# Mutating a nanobody against the bacterial protein VP0448

A loop arginine, long and positively charged, stood out in the site on the bacterial UPF0102 protein VP0448 where this nanobody was modelled to sit.

Target sequence: MGLFSKRQIGNQYETLAKQYLQRQGLRFLDQNYLTKFGEIDLIFQQDETIVFVEVKYRKNDHFGSAAEMVTNAKMRKLIKTAQVWLSQQRTMNTIDYRFDVIAIHDSGRDINWIQNAISEG

Starting nanobody: QVQLQESGGGLVQAGGSLRLSCTTSGFTSRIYILSWFRQAPGEEREFVGAISRRKGDTDYADSVKGRFTISRDNAKNTFYLQMNSLKTEDTAVYYCAASRTVLPTGEEYYDYWGQGTQVTVSS

Folding the sequences together gives this model.
């Protein structure tokens, strides 16, 4: 019998994803960034690129493609939310950025990092 | 070990000029931004200006634009803050800092800091 809410279980998976990306050498910047347009689960930097991360939990053993895991409506919300975050940063140059997905399966035993999972076109 | 050390602080009359130096060592390719911050007594540390390490682009706080200039000498592993037309409100401890992020202004984004050098501008 589970004693945790869906929110609490989601927070555990976001923590696993954060720790995973930190182990890959990425620099943590922000989490749970909320706007009227939507929310971004995690924000990192890899090299000179800002990485906006969506965390997904899946029960099955295979990983869907990144496009199959994010609807067009969700994608538009993520892009708008990312643009708000970027506009709040004082910058010297245009900032390079991308959208990745962390897919977590099998109660956290299987973590798949899908880079460039969401394309603006 | 990454290290930064400021020098060149001191006492100067309003309207005068001063150049600060930040000597660096142990830098990796993952350090992207070099910056100056300052802290007046009783105030939070504030952004003064930054220079990108690869392209040399600069940005400055509005309060110092047109008066302060950041430059670098890669052969000496040193970057500078040239302060002109100094005002009494420029009195502060000045810190140099380095960031592994591409984000220049939030002090939380800076991983390495010097110990600071005092600049006092008298009327």
């Amino acid at each position: 019998m589970g004693l945790f809410s869906k929110r609490q279980i989601g927070n555990q998976y976001e923590t696993l994803a954060k720790q995973y990306l930190q182990r890959q050498g990425l620099r943590f910047l922000d989490q749970n960034y909320l706007t009227k347009f939507g929310e971004i689960d995690l924000i990192f930097q890899q090299d000179e690129t800002i990485v906006f991360v969506e965390v997904k939990y899946r029960k099955n053993d295979h990983f869907g493609s990144a496009a199959e895991m994010v609807t067009n409506a969700k994608m538009r919300k993520l892009i708008k939310t990312a643009q708000v975050w970027l506009s709040q940063q004082r910058t010297m140059n245009t900032i390079d950025y991308r959208f990745d997905v962390i897919a977590i399966h099998d109660s956290g035993r299987d973590i798949n990092w899908i880079q460039n999972a969401i394309s603006e076109g | 070990q990454v290290q930064l050390q400021e020098s060149g602080g001191g006492l100067v009359q309003a309207g005068g000029s001063l150049r600060l130096s930040c000597t660096t060592s142990g830098f990796t390719s993952r350090i992207y931004i070099l910056s100056w911050f300052r802290q007046a007594p009783g105030e939070e540390r504030e952004f003064v200006g930054a220079i990108s390490r690869r392209k040399g682009d600069t940005d400055y706080a509005d309060s110092v634009k047109g008066r302060f200039t950041i430059s670098r000498d890669n052969a000496k592993n040193t970057f500078y803050l040239q302060m002109n037309s100094l005002k009494t409100e420029d009195t502060a401890v000045y810190y140099c800092a380095a960031s592994r992020t591409v984000l220049p202004t939030g002090e939380e984004y800076y991983d390495y800091w010097g110990q600071g050098t005092q600049v006092t501008v008298s009327s």

All structures and outcomes here were predicted by computation, and none was checked at the bench. Numbering runs sequentially along each chain and follows no antibody scheme. Each round began from the baseline, the best design up to that point.

## Round 1: T to S at position 101, Y to E at position 109

In the nanobody's CDR3, T101 rested against target R27 and L29, and Y109 also met L29. Predicted engagement of the target waned sharply with the two mutations. No reliable pose emerged, perhaps because serine and glutamate covered the nonpolar leucine poorly.

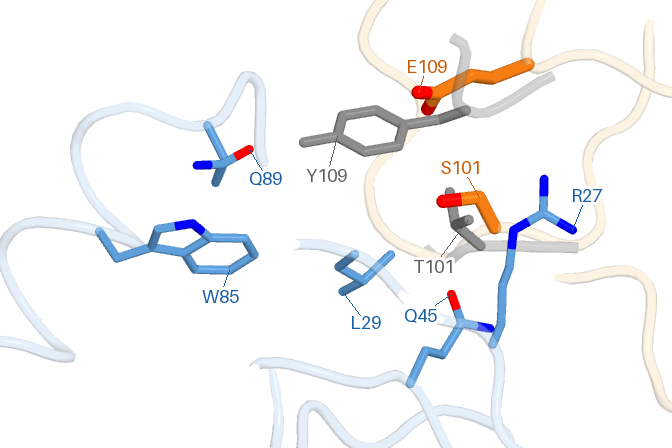
Serine 101 and glutamate 109 are shown in orange, the old side chains in gray, and target residues including R27 and L29 in blue. Here and below, any dashes link polar atoms that lie close in one sampled model; the description keeps to bonds found in a majority of the models.

## Round 2: R to E at position 54, V to N at position 102

The nanobody's R54, in CDR2, formed a salt bridge with target E48. Its CDR3 residue V102 nestled against target Q45, E48 and I50, with a backbone hydrogen bond to Q45. Introducing both mutations brought a steep decline in predicted binding. The complex could not be placed confidently, and charge repulsion and lost nonpolar packing were both plausible causes.

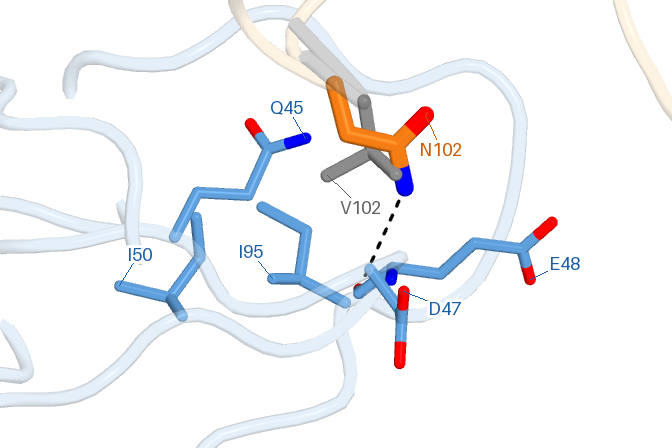
V to N at position 102 is shown with target Q45, E48 and I50.

## Round 3: T to W at position 101, V to I at position 102

These CDR3 neighbours lay against target R27 and L29, and Q45, E48 and I50, respectively. The pair amounted to a major downgrade to modelled binding. Enlarging both may have crowded the site, but there was no dependable pose to show it.

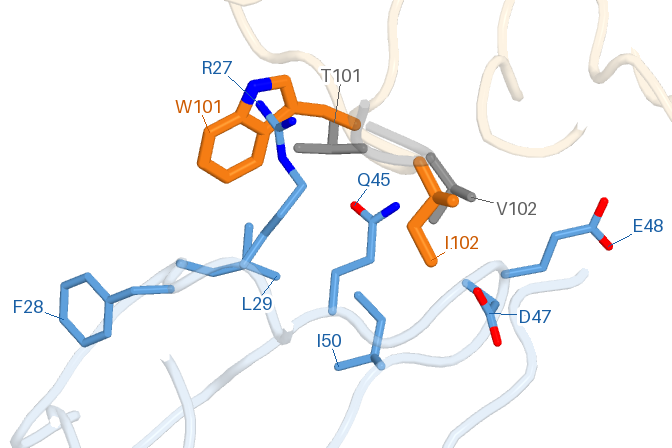
Tryptophan 101 and isoleucine 102 appear with target R27, L29, Q45 and I50.

## Round 4: D to E at position 57, T to R at position 105

D57 in CDR2 touched and hydrogen-bonded to target N93, while T105 in CDR3 leaned on target R90. Predicted engagement intensified, and this variant became the baseline.

Both new residues kept those contacts, although R105 brought like charges together and nanobody Y60 lost its backbone hydrogen bond to target R90. Glutamate's longer reach may have suited the loop, but the contacts did not explain the gain.

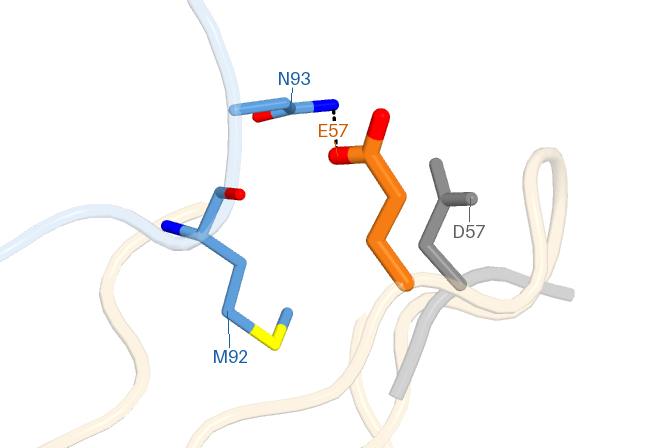
D to E at position 57 is shown with target M92 and N93.

## Round 5: R to E at position 105, Y to W at position 109

Nanobody R105 lay against target R90, and nanobody Y109 against target L29. Introducing these mutations produced essentially no shift in predicted binding, so the baseline stood. E105 formed a salt bridge with R90, and W109 still covered L29. The charge pairing may have been worth little, or the two effects may have cancelled.

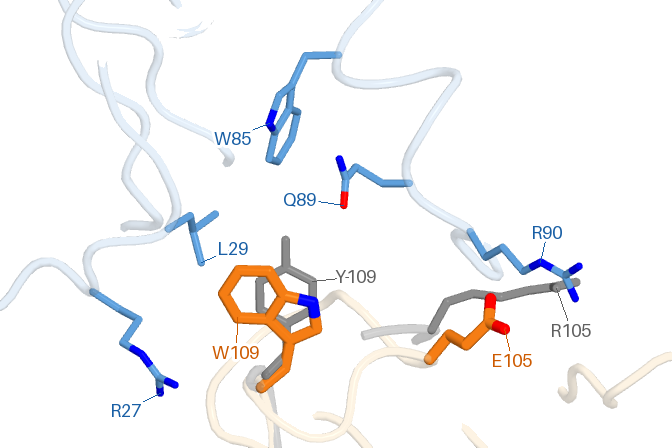
Glutamate 105 and tryptophan 109 appear with target L29, W85 and R90.

## Round 6: T to V at position 58, V to Y at position 102

T58 in CDR2 only grazed target M92, whereas nanobody V102 sat among target Q45, E48 and I50. The combination was a severe downgrade to expected binding and left no trustworthy pose. Tyrosine was probably too bulky for the valine's place, though neither mutation was tried alone.

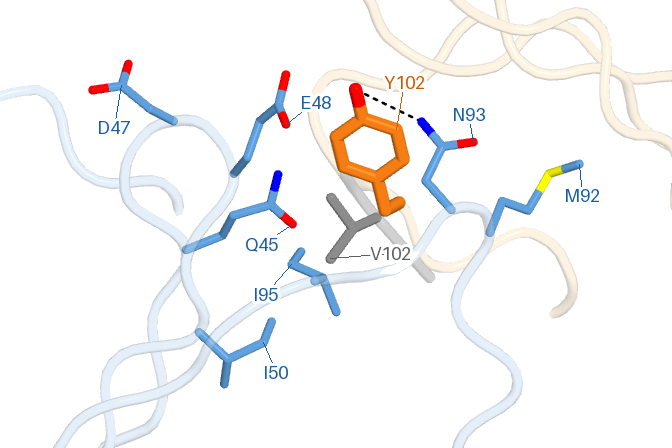
V to Y at position 102 is shown with target Q45, E48, I50 and I95.

## Round 7: Y to M at position 109

The ring of nanobody Y109 lay on target L29. With methionine there, computed engagement fell away drastically, and no pose was convincing. Since tryptophan had been tolerated in round 5, the position seemed to need an aromatic ring more than mere hydrophobicity.

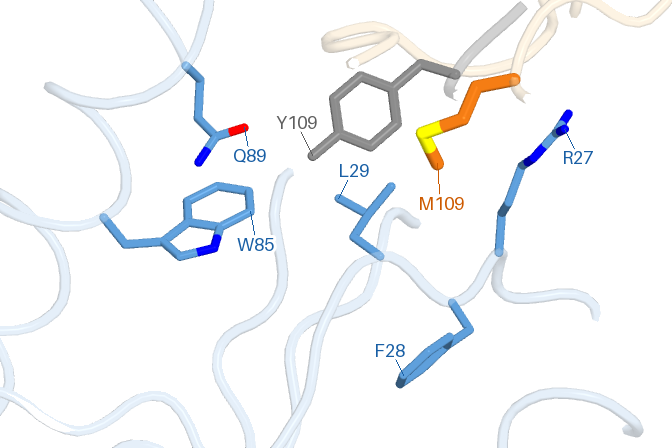
Y to M at position 109 is shown with target L29, W85 and Q89.

## Round 8: V to N at position 102

Nanobody V102, in contact with target Q45, E48 and I50, was now mutated alone. Introducing asparagine gave a decline in predicted binding, and valine stayed.

N102 kept the backbone bond to target Q45, added hydrogen bonds to the M92 backbone and N93, and touched I95. It gave up the valine's packing, however, and nanobody R100 lost its own backbone bond to Q45. The new polar contacts apparently could not replace a snug nonpolar fit.

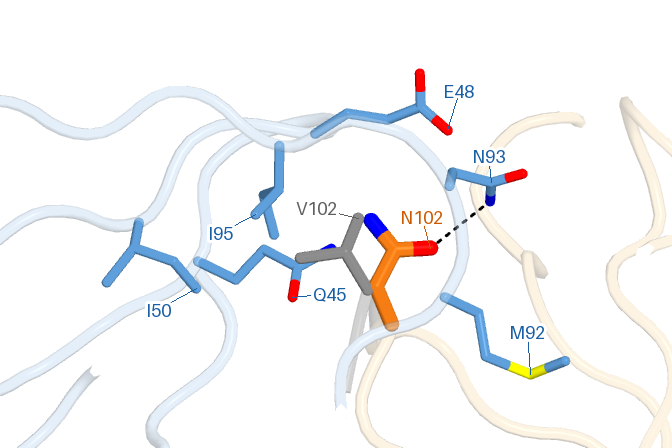
V to N at position 102 is shown with target Q45, M92, N93 and I95.

## Round 9: R to T at position 54, T to W at position 101

In the baseline, nanobody R54 paired with target E48, and nanobody T101 touched target R27. These mutations counted as an upgrade to predicted binding, and both were carried forward.

T54 touched and hydrogen-bonded to E48, while W101 spanned R27 and L29. Nanobody K55 and E57 gained hydrogen bonds to the target's T94 backbone, and K55 formed a salt bridge with target D96, though some packing on target M92 and L29 was lost elsewhere. A closer-seated CDR2 and the broad indole ring could each have helped. Tryptophan's acceptance here cast suspicion on isoleucine in round 3.

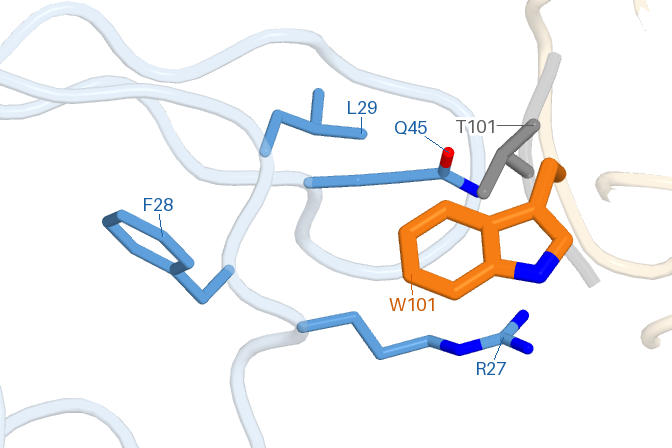
T to W at position 101 is shown with target R27, F28, L29 and Q45.

## Round 10: S to R at position 52, K to R at position 55

In CDR2, S52 brushed target E48 and M92, and K55 held target T94 and D96. Modelled engagement by the double arginine variant waned greatly. R52 formed a salt bridge with E48 and R55 kept the one with D96, but nanobody T54 lost its hold on E48. The larger side chains may have unseated the loop.

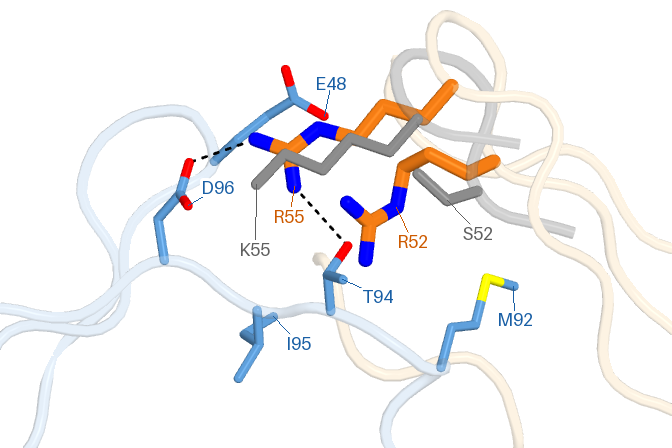
Arginines 52 and 55 appear with target E48, M92, T94 and D96.

## Round 11: P to Q at position 104, Y to S at position 109

In CDR3, P104 pressed on target R90, and Y109 by now only skimmed target Q89. Introducing the pair led to a large drop in expected binding. Q104 stayed on R90 and added a hydrogen bond between their backbones, while S109 made no lasting contact. Nanobody K55 and E57 lost bonds to the target backbone. Proline's rigidity or tyrosine's ring may have been supporting the shape of CDR3.

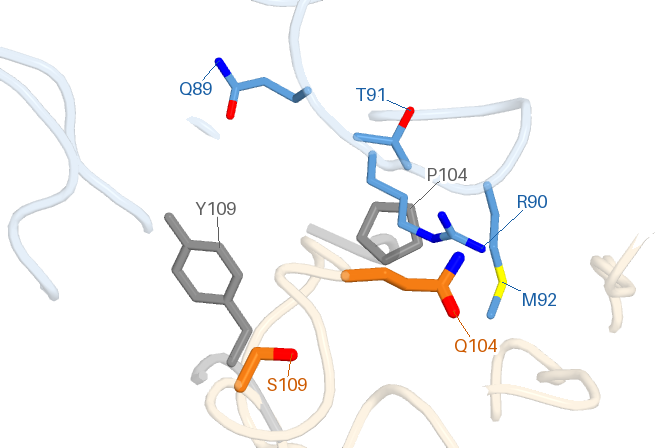
Glutamine 104 and serine 109 appear with target Q89, R90 and M92.

## Round 12: R to K at position 100, V to I at position 102

R100 in CDR3 hydrogen-bonded through its backbone to target R27 and Q45, and nanobody V102 fitted among target Q45, E48, I50 and I95. These conservative mutations were a heavy downgrade to computed binding.

K100 lost the bond to R27 while keeping a positive charge beside it, and nanobody E57 lost contacts with target N93. I102 retained all the valine's partners, so any strain from its extra carbon was only an inference.

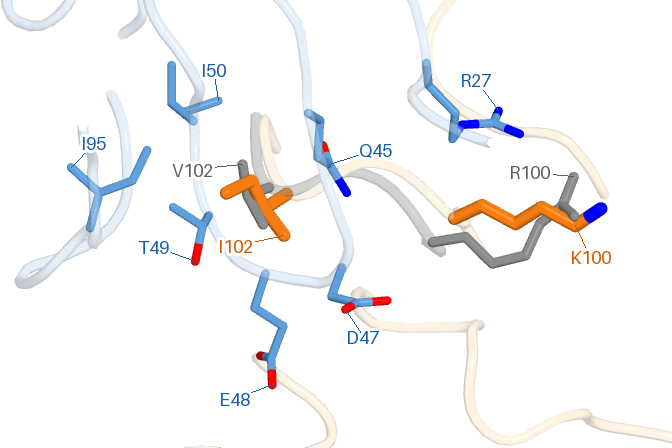
Lysine 100 and isoleucine 102 appear with target R27, Q45, I50 and I95.

## Round 13: R to S at position 100

Besides making its backbone bonds, nanobody R100 lay against the similarly charged target R27. Predicted engagement intensified with serine, which joined the baseline. S100 preserved the backbone bonds and added a side-chain hydrogen bond to R27, and nanobody W101 reached target Q45. Serine probably relieved a repulsion that lysine had maintained.

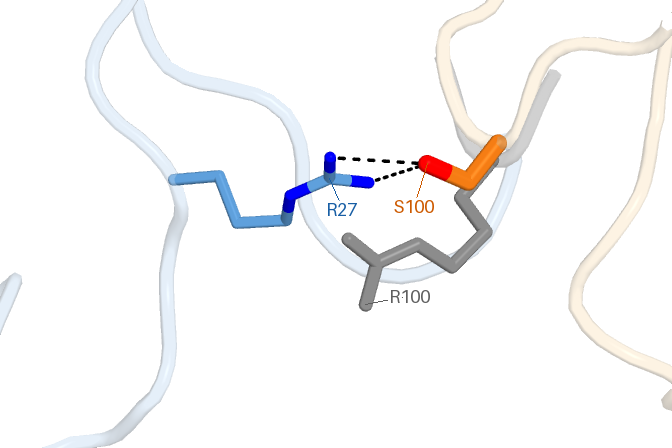
R to S at position 100 is shown with target R27.

## Round 14: K to H at position 55

Nanobody K55 touched target T94, bonded to its backbone and formed a salt bridge with D96. Introducing histidine caused a sharp decline in predicted binding. H55 kept only the packing on T94, and nanobody T54 lost its hydrogen bond to target E48. Shorter and mostly uncharged, histidine was likely a poor partner for D96, and salt bridges gained elsewhere did not compensate.

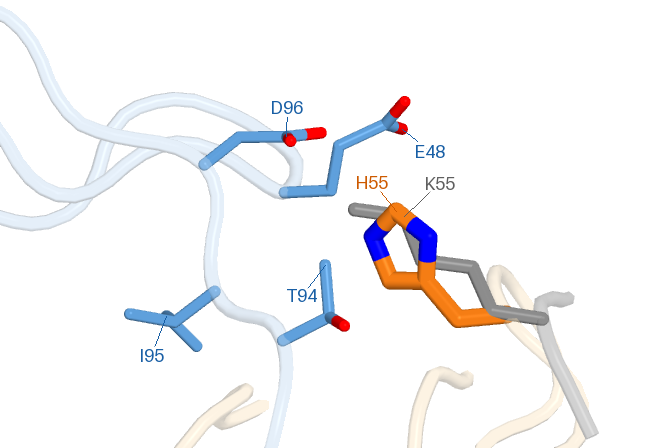
K to H at position 55 is shown with target E48, T94 and D96.

## Round 15: Y to H at position 32

Y32 in CDR1 lay across target D47 and E48. Histidine there was a major downgrade to modelled binding. H32 kept both contacts and added a hydrogen bond to the D47 backbone, while nanobody K55 stopped packing against target T94. These modest changes did not account for so large a loss.

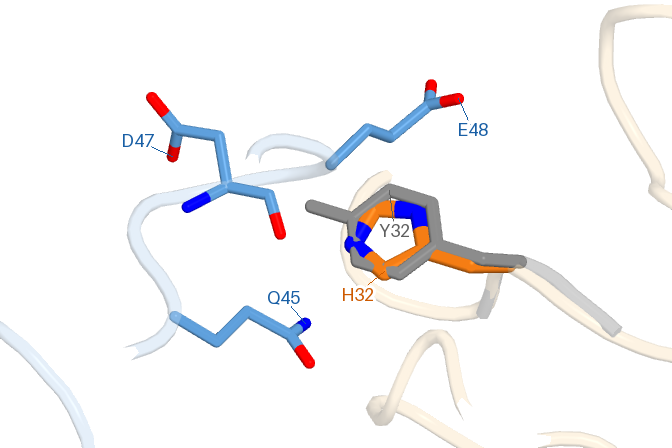
Y to H at position 32 is shown with target Q45, D47 and E48.

## The resulting design

The best design came from round 13, and its predicted binding was far better than at the start, with a confidently modelled interface. It carried R to T at position 54, D to E at 57, R to S at 100, T to W at 101 and T to R at 105.

Final nanobody: QVQLQESGGGLVQAGGSLRLSCTTSGFTSRIYILSWFRQAPGEEREFVGAISRTKGETDYADSVKGRFTISRDNAKNTFYLQMNSLKTEDTAVYYCAASSWVLPRGEEYYDYWGQGTQVTVSS

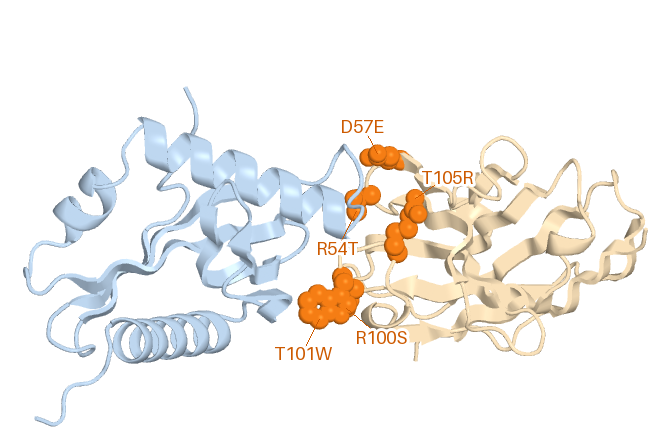
The final complex shows the target in pale blue and the nanobody in pale orange, with mutated side chains as orange spheres.

## What the target wanted from a binder

In CDR3, the predictions favored a small, neutral hydrogen-bonding residue at 100 beside target R27, and valine at 102 against target Q45, E48, I50 and I95. Tryptophan at 101 covered target R27, L29 and Q45, while nanobody L103 met target W85 and Q89, and nanobody P104 met target R90 and M92. Position 105 showed no clear charge preference.

In CDR2, they favored lysine at 55 facing target D96, with threonine at 54 on target E48 and glutamate at 57 along target M92 to T94. The gains involving positions 54, 57, 101 and 105 came in pairs, so individual credit remained uncertain.

The predictions also favored keeping tyrosine at 32 and an aromatic ring at 109. They argued against larger or polar residues at 102, a positive charge at 100, paired arginines at 52 and 55, and histidine at 32 or 55.